# Reading the binding surface of uL6, one mutant at a time

The binder covers a patch of the large ribosomal subunit protein uL6 built mainly from helices, with a short strand and loop along one edge. Greasy side chains form its middle, an exposed tryptophan stands at one end, and positive and negative charges are scattered around the rim. Every structure and every binding effect described here is computed, and none has been measured.

Target, uL6: MSRIGKRPIPIPEKVTVEISGQTVTVKGPKGELSRTLPAGVSVGQDDSTVIVNRDDDSRWARSRHGLCRTLVANMVEGVSQGFQKRLEIKGVGYRAQIQGTTLNMSLGYSHPVIFDPPEGIQFAVESNTKVIVTGIDKEIVGNVAASIRAARPPEPYKGKGVRYEGEQVRRKAGKAGKK

Starting design, a 65-residue minibinder: SEEERLFRILFEGIAEVYGIDVSKLSYEEFEEFYEFAEDIFALAKEFGVSPERVIRILAELEAEQ

Predicted starting complex, target first:
Amino acid sequence: MSRIGKRPIPIPEKVTVEISGQTVTVKGPKGELSRTLPAGVSVGQDDSTVIVNRDDDSRWARSRHGLCRTLVANMVEGVSQGFQKRLEIKGVGYRAQIQGTTLNMSLGYSHPVIFDPPEGIQFAVESNTKVIVTGIDKEIVGNVAASIRAARPPEPYKGKGVRYEGEQVRRKAGKAGKK
Amino acid sequence: SEEERLFRILFEGIAEVYGIDVSKLSYEEFEEFYEFAEDIFALAKEFGVSPERVIRILAELEAEQ
Repeated sequence: MSRIGKRPIPIPEKVTVEISGQTVTVKGPKGELSRTLPAGVSVGQDDSTVIVNRDDDSRWARSRHGLCRTLVANMVEGVSQGFQKRLEIKGVGYRAQIQGTTLNMSLGYSHPVIFDPPEGIQFAVESNTKVIVTGIDKEIVGNVAASIRAARPPEPYKGKGVRYEGEQVRRKAGKAGKK
Repeated sequence: SEEERLFRILFEGIAEVYGIDVSKLSYEEFEEFYEFAEDIFALAKEFGVSPERVIRILAELEAEQ
């Protein structure tokens, strides 16, 4: 009998899991994801949980198993609650707004900074200074949020720019270099 | 190629997570590790996860256990 580990993946009430061979499909209020797992792991469903099993106890089989479990758990969370990355804009006159589905930011350039959401991504703005990136695919949410931050990263003196919510921004007076 | 570059990043990152000096592996150990890295790379592509993110997930799992 294989050890499933101490943390099975709970299936939220409105999430349906379908398993066909090595392919796991999860469906929930936020959408649907389907992924095919490699040989050496398998997925089972037990009433209200998803269980990822492995064929052997070798060092690498255990590592692959843990990664697979994490990724499957992200699928379930994604279609259930979704993933969200929050950014904040600092600086006088810097602001964001939504035009249709498009994110439009004024970041002190001579032109607006505009992002069109890729498929599966939605933008929202709160108080003209907080940008919210939402989607069911954790990787895409992260990449899009990173691109938005990169449009004007926080500068080290006044901290003006786009940062992740709660991100620590080092404040330095001008230095003669790293010594 | 881009795929070769991403695989190298992943391969080296995985070795670092598990504290593996690749130069000290036997032939059989290297083959097993290489096959593991290939499996992880394929998994990352299937789930759309960057090599850097996979490395971070593996490091977090190793630290938590």

In the starting model, the binder's helix 2 crosses the middle of the patch. Its Leu43 and Phe47 lie over the target's Leu67, Cys68, Leu71 and Met75, while Phe33 and Phe36 rest against the target's Trp60. Asp39 forms a salt bridge with the target's Arg64. Helix 1 reaches Trp60 through Tyr18, and helix 3 covers the target's Leu67, Thr70 and Gly66. The starting design is the first running best.

## 1. Positions 32, 46 and 61

What happens when p.Glu32Lys and p.Glu46Arg, both on helix 2, join p.Leu61Met on helix 3?

Result: The triple mutant is disfavored by the calculation, by a plain margin, and the running best stays. Glu46 lies against the target's Arg35 and Thr36 and hydrogen-bonds to the Thr36 backbone. Arg46 keeps that bond, adds one to the Leu37 backbone and touches Pro38, but leaves Arg35, perhaps because like charges repel. Met61 adds the target's Ile4 to Gly66, and residue 32 only grazes Trp60 either way.

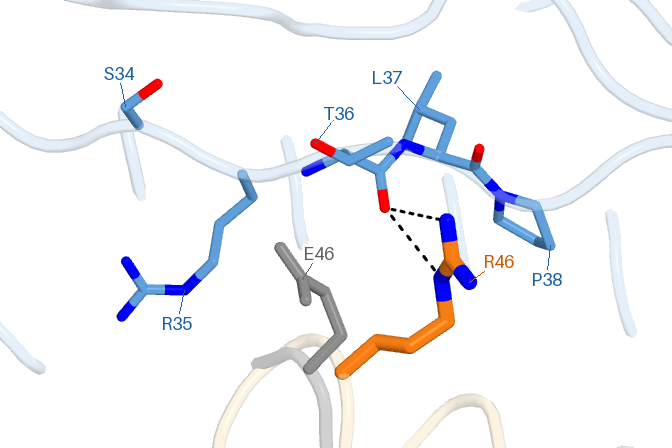
Close-up of p.Glu46Arg, with the old side chain gray, the new one orange, and the target's Ser34, Arg35, Thr36, Leu37 and Pro38 blue. Each close-up shows one of several predicted models, with close polar atoms joined by dashes; only those that persist from model to model count as bonds in the text.

## 2. Positions 47 and 61

How does the running best respond to p.Phe47Tyr on helix 2 with p.Leu61Arg on helix 3?

Result: This mutant is predicted to impair binding severely, and neither substitution is kept. Phe47 sits among the target's Arg35, Leu37, Leu71 and Met75, and Leu61 lies on Gly66. The mutant's model settles on no reliable arrangement, so its new contacts cannot be read. One possible reason is that both substitutions bring polarity to nonpolar contacts.

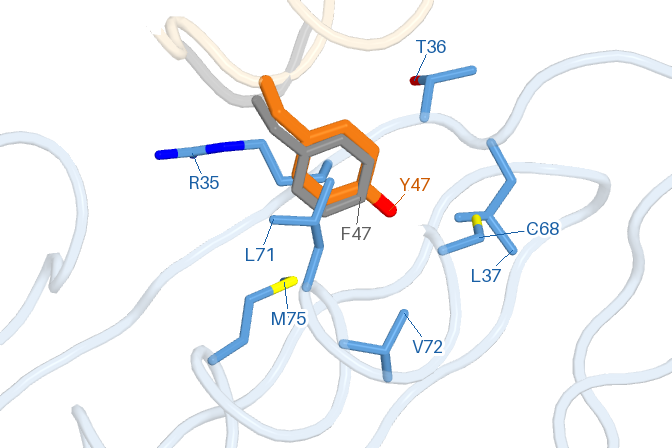
Close-up of p.Phe47Tyr with the target's Arg35, Thr36, Leu37, Cys68, Leu71, Val72 and Met75.

## 3. Positions 32, 39 and 46

Can helix 2 take p.Glu32Phe, p.Asp39Glu and p.Glu46Tyr together?

Result: The triple mutant is plainly inferior by the score, so the running best is unchanged. Phe32 gains the target's Arg59, Trp60 and Ser63, and Tyr46 bonds to the backbones of Thr36 and Leu37. However, the whole binder shifts: Tyr18 and Ile20 lose Trp60, and Glu39 touches Trp60 instead of keeping Asp39's salt bridge with Arg64. Losing that charge pair may outweigh the gains.

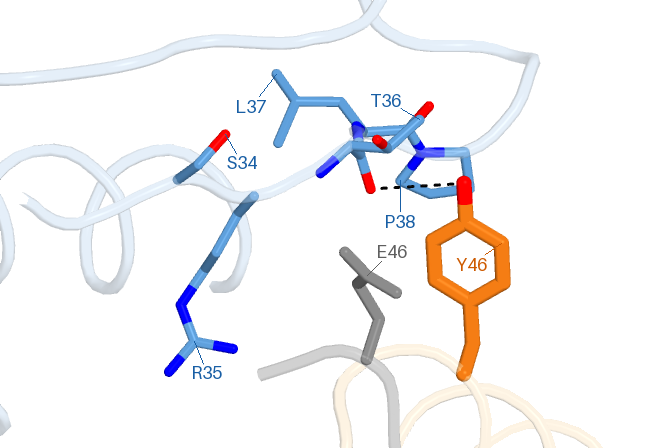
Close-up of p.Glu46Tyr with the target's Ser34, Arg35, Thr36, Leu37 and Pro38.

## 4. Positions 43 and 47

What if two neighbors on helix 2 change at once, p.Leu43Asn and p.Phe47Arg?

Result: The double mutant is expected to be a much weaker binder, and the running best stands. Leu43 covers the target's Pro38, Leu67, Cys68 and Leu71, next to the pocket that holds Phe47. No dependable pose emerges for the mutant. A polar and a charged side chain probably suit this greasy ground poorly, though the pair cannot be separated.

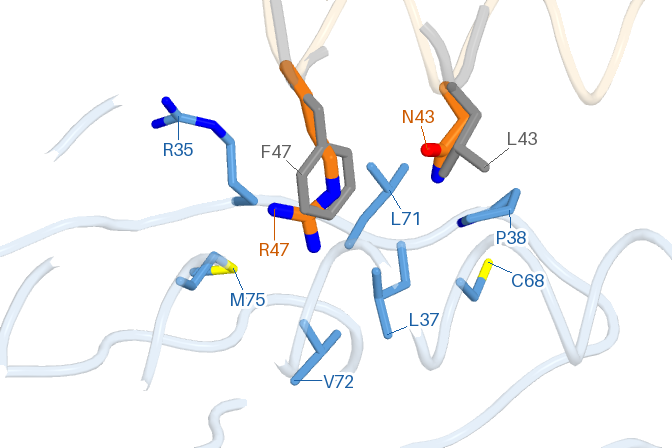
Close-up of p.Leu43Asn and p.Phe47Arg, laid onto the earlier design's pose, with the target's Arg35, Leu37, Pro38, Cys68, Leu71, Val72 and Met75.

## 5. Positions 43, 47 and 61

Do aromatic side chains work at all three positions, as p.Leu43Tyr, p.Phe47Tyr and p.Leu61Phe?

Result: The calculation strongly disfavors this mutant, and nothing carries forward. Tyr43 gives up the target's Leu67 and Cys68, while Tyr47 keeps Arg35 but loses Leu37, Leu71 and Met75. Both tyrosines now hydrogen-bond to the Thr36 backbone, and Glu46 loses its own bond there. Phe61 does gain Ile4. The new polar bonds apparently do not repay the lost nonpolar contact.

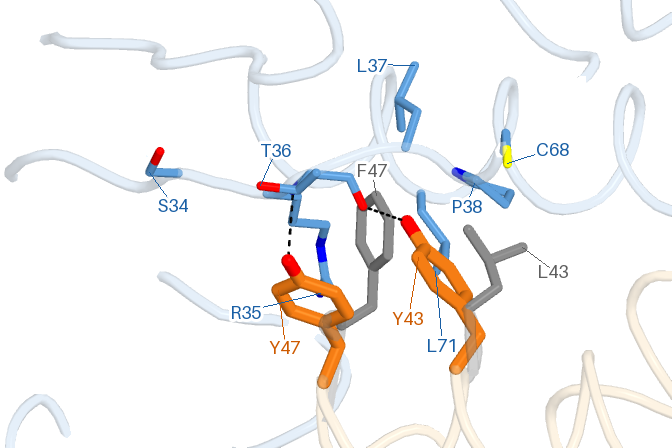
Close-up of p.Leu43Tyr and p.Phe47Tyr with the target's Ser34, Arg35, Thr36, Leu37, Pro38, Cys68 and Leu71.

## 6. Positions 43 and 50

What do p.Leu43Ile on helix 2 and p.Ser50Lys in the following loop do together?

Result: The double mutant is predicted to boost binding by a plain margin, and both substitutions enter the running best. Ile43 keeps the target's Pro38, Leu67 and Cys68, trading Leu71 for Arg64, while Ile40 lets go of Arg64. Ser50 has no steady partner, but Lys50 lies against Asn143. The longer lysine may help by reaching the target, yet the two effects are not isolated.

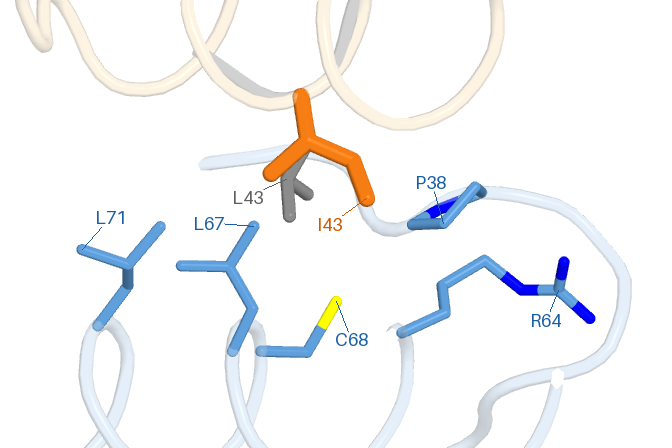
Close-up of p.Leu43Ile with the target's Pro38, Arg64, Leu67, Cys68 and Leu71.

## 7. Positions 14, 18 and 38

Starting from that running best, how do p.Ile14Leu and p.Tyr18His on helix 1 fare alongside p.Glu38Arg on helix 2?

Result: The triple mutant is plainly superior by the score and becomes the running best, with all three substitutions kept. His18 still rests on the target's Trp60, hydrogen-bonds to Ser63 and bonds through its own backbone to Arg59, losing only Tyr18's packing against Arg59. Ile40 regains Arg64. Positions 14 and 38 have no steady target contact before or after, so the contacts do not fully explain the gain.

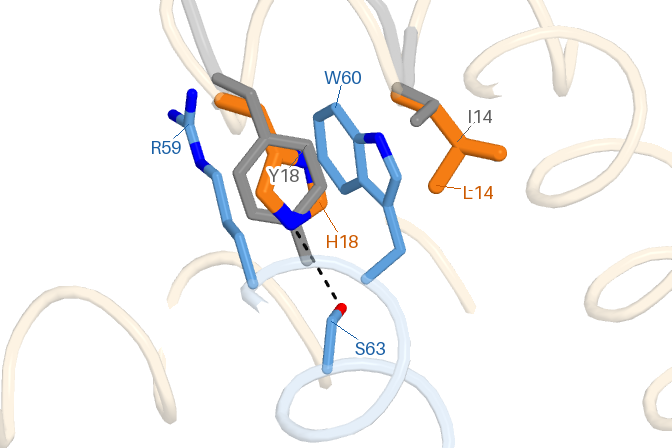
Close-up of p.Tyr18His and p.Ile14Leu with the target's Arg59, Trp60 and Ser63.

## 8. Positions 18, 32 and 46

Does the running best tolerate p.His18Asp on helix 1 with p.Glu32Arg and p.Glu46Ile on helix 2?

Result: This mutant is predicted to diminish binding, plainly though not drastically, and is set aside. Asp18 gains a salt bridge with the target's Arg59 and a hydrogen bond to Trp60, but loses His18's packing on Trp60 and its bond to Ser63. Ile46 still covers Arg35 and Thr36, yet its nonpolar side chain cannot replace Glu46's bond to the Thr36 backbone. That loss may contribute. Arg32 changes little.

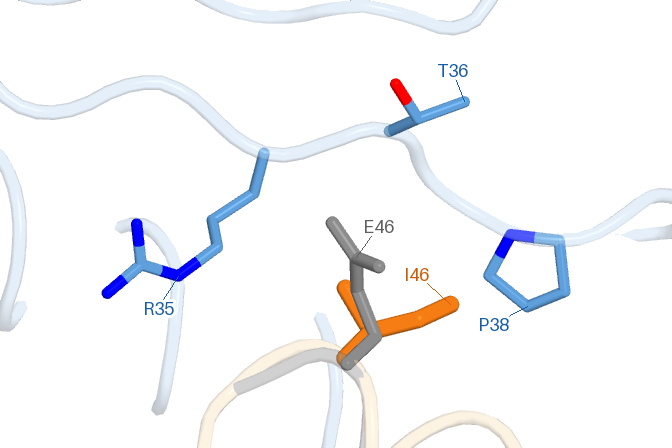
Close-up of p.Glu46Ile with the target's Arg35, Thr36 and Pro38.

## 9. Positions 32 and 47

Is a nonpolar but ring-free side chain enough at 47, with p.Phe47Leu and p.Glu32Tyr made together on helix 2?

Result: The double mutant is expected to be a far weaker binder, and the running best holds. No trustworthy pose is found, so only the old contacts can be described: Phe47 against the target's Arg35, Leu37, Leu71 and Met75, and Glu32 lightly beside Trp60. Leucine's smaller, non-aromatic side chain may fill the pocket less well, but Tyr32 could also share the blame.

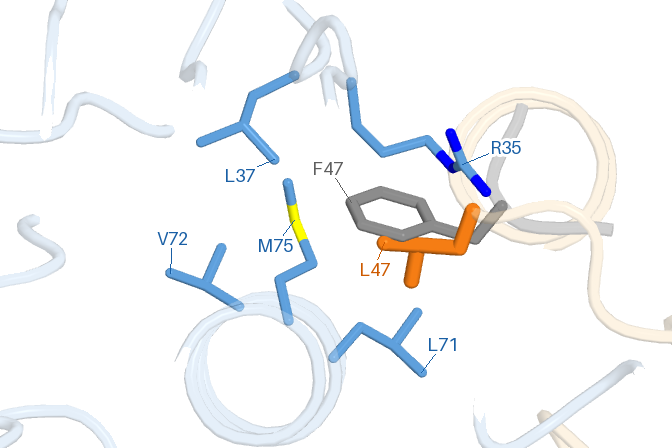
Close-up of p.Phe47Leu, laid onto the earlier design's pose, with the target's Arg35, Leu37, Leu71, Val72 and Met75.

## 10. Positions 53 and 57

What follows from p.Arg53Ile and p.Ile57Lys, both on helix 3?

Result: The calculation disfavors this pair by a large margin, and neither is retained. Arg53 forms a salt bridge with the target's Glu139 despite the like-charged Lys138 nearby; uncharged Ile53 cannot, and only brushes Asn143. Lys57 keeps Leu67 but loses Thr70. Around them, Val49 leaves Leu71 and Val54 leaves Leu67. Removing the charge pair is a likely part of the cost.

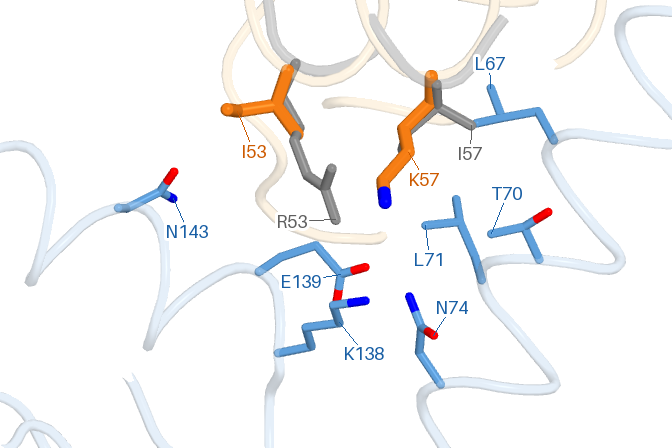
Close-up of p.Arg53Ile and p.Ile57Lys with the target's Leu67, Thr70, Leu71, Asn74, Lys138, Glu139 and Asn143.

## 11. Positions 33, 36 and 61

How does the running best take p.Phe33Trp and p.Phe36Asn on helix 2, plus p.Leu61Met on helix 3?

Result: The triple mutant is far inferior by the score and is not adopted. Phe33 and Phe36 both rest on the target's Trp60, Phe36 also touching Ser63, and Leu61 now reaches Ile4 as well as Gly66. The mutant yields no clear pose. Exchanging aromatic Phe36 for small, polar asparagine is a plausible weakness, but the trial does not isolate it.

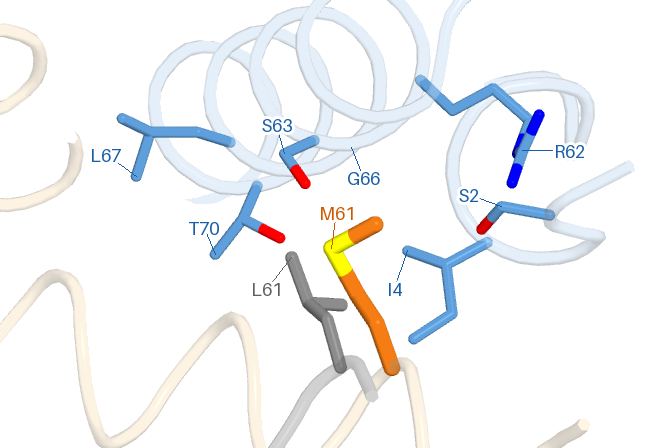
Close-up of p.Leu61Met with the target's Ser2, Ile4, Arg62, Ser63, Gly66, Leu67 and Thr70.

## 12. Positions 20, 36 and 61

What if every replacement is nonpolar: p.Ile20Leu in a loop, p.Phe36Met on helix 2 and p.Leu61Ala on helix 3?

Result: Binding is again predicted to be impaired, and heavily, so the running best remains. Ile20 and Phe36 both lie against the target's Trp60, and Leu61 against Ile4 and Gly66. The model offers no firm view of the replacements. Alanine is much smaller than leucine and may leave Ile4 less covered, though any of the three could matter.

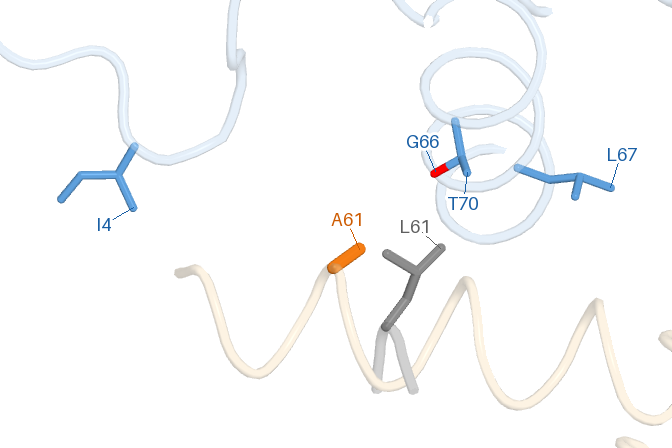
Close-up of p.Leu61Ala with the target's Ile4, Gly66, Leu67 and Thr70.

## 13. Positions 33, 61 and 65

Can p.Phe33Leu on helix 2 be combined with p.Leu61Asn on helix 3 and p.Gln65Thr at the chain's end?

Result: The combination is expected to be a much weaker binder, and none of it is kept. Phe33 meets the target's Trp60, Leu61 meets Ile4 and Gly66, and Gln65 touches Ser2. With no convincing pose, the new contacts stay unknown. Polar asparagine is probably a poor partner for nonpolar Ile4, but its share of the loss is unresolved.

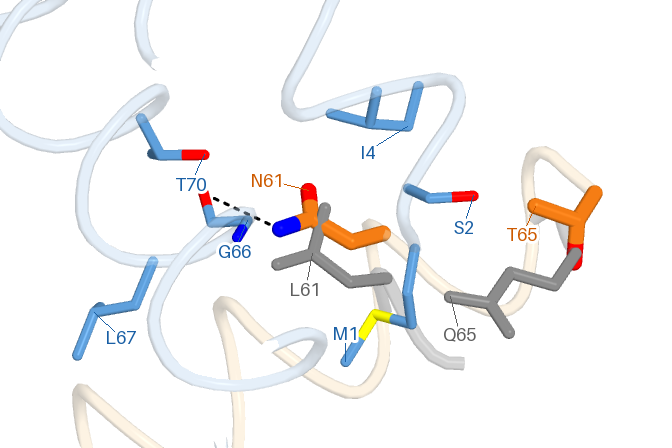
Close-up of p.Leu61Asn and p.Gln65Thr with the target's Met1, Ser2, Ile4, Gly66, Leu67 and Thr70.

## 14. Positions 20, 47 and 49

What is the effect of p.Ile20Phe and p.Val49Lys, both in loops, with p.Phe47Glu on helix 2?

Result: A large drop in binding is predicted, and the running best is untouched. Phe47 holds its place among the target's Arg35, Leu37, Leu71 and Met75, Val49 touches Leu71 and Glu139, and Ile20 touches Trp60. The mutant gives no reliable pose. Glu47 likely puts a charge where the surroundings are mostly nonpolar, even with Arg35 close by.

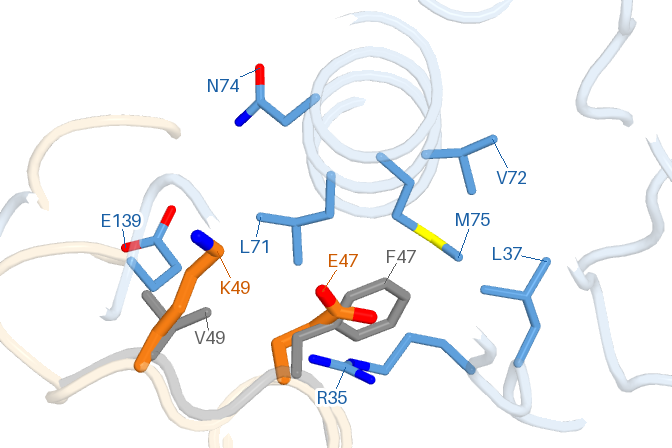
Close-up of p.Phe47Glu and p.Val49Lys, laid onto the earlier design's pose, with the target's Arg35, Leu37, Leu71, Val72, Asn74, Met75 and Glu139.

## 15. Positions 18, 54 and 57

What if p.His18Tyr restores the starting residue on helix 1 while helix 3 takes p.Val54Leu and p.Ile57Phe?

Result: The triple mutant is strongly disfavored by the calculation, and the running best stays. The changed residues keep their old contacts: Tyr18 even adds packing on the target's Arg59, Leu54 holds Leu67, and Phe57 holds Leu67 and Thr70. The losses lie elsewhere, as Ile40 leaves Arg64 and Leu67 and Ile43 leaves Arg64. The bulkier helix 3 side chains may disturb helix 2, but these contacts alone hardly explain so large a fall.

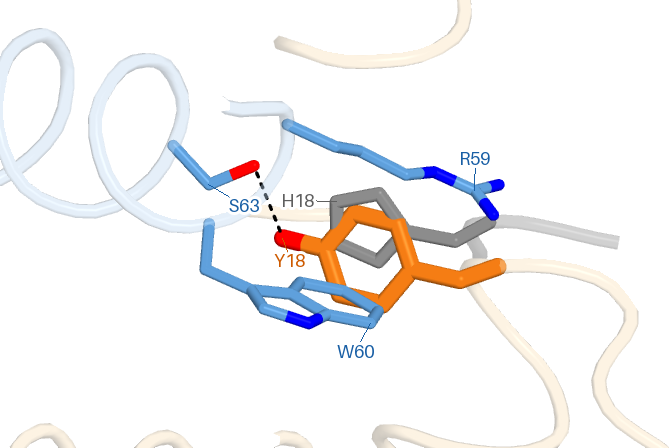
Close-up of p.His18Tyr with the target's Arg59, Trp60 and Ser63.

## The overall best

The final running best carries p.Ile14Leu, p.Tyr18His, p.Glu38Arg, p.Leu43Ile and p.Ser50Lys. It is predicted to bind far better than the starting design, with a confidently modelled interface.

Final design: SEEERLFRILFEGLAEVHGIDVSKLSYEEFEEFYEFARDIFAIAKEFGVKPERVIRILAELEAEQ

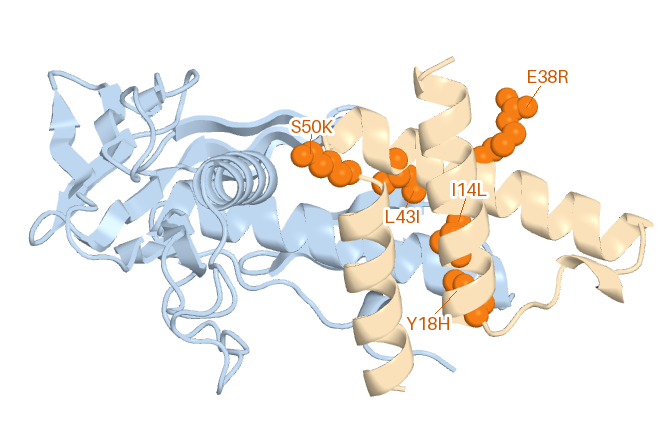
The whole final complex, with the target pale blue, the binder pale orange, and the side chains that differ from the start shown as orange spheres.

## What this target wants from a binder

The predictions favor a nonpolar core on helix 2. Phenylalanine at 47 suits the target's Leu37, Leu71 and Met75; tyrosine, arginine, leucine and glutamate there all come with large predicted losses, though always beside other substitutions. At 43, a branched nonpolar side chain fits: isoleucine belongs to a favored pair, while asparagine and tyrosine belong to strongly disfavored sets.

Around the target's Trp60, the predictions favor keeping Phe33, Phe36 and Ile20, and histidine at 18 over aspartate or tyrosine, with the companion changes leaving some doubt. Leu61, beside Ile4 and Gly66, is best left alone: no set that replaces it improves the score, whether with a larger, smaller or polar residue.

At the rim, charge should match charge. Asp39 faces Arg64, Arg53 faces Glu139, and Glu46 serves Arg35 and the Thr36 backbone better than arginine, tyrosine or isoleucine appear to. Lys50 is a promising addition near Asn143. On helix 3, Ile57 and Val54 look best kept nonpolar and no bulkier. The main things to avoid are polar or charged groups in the greasy middle, and lost charge pairs at its edge.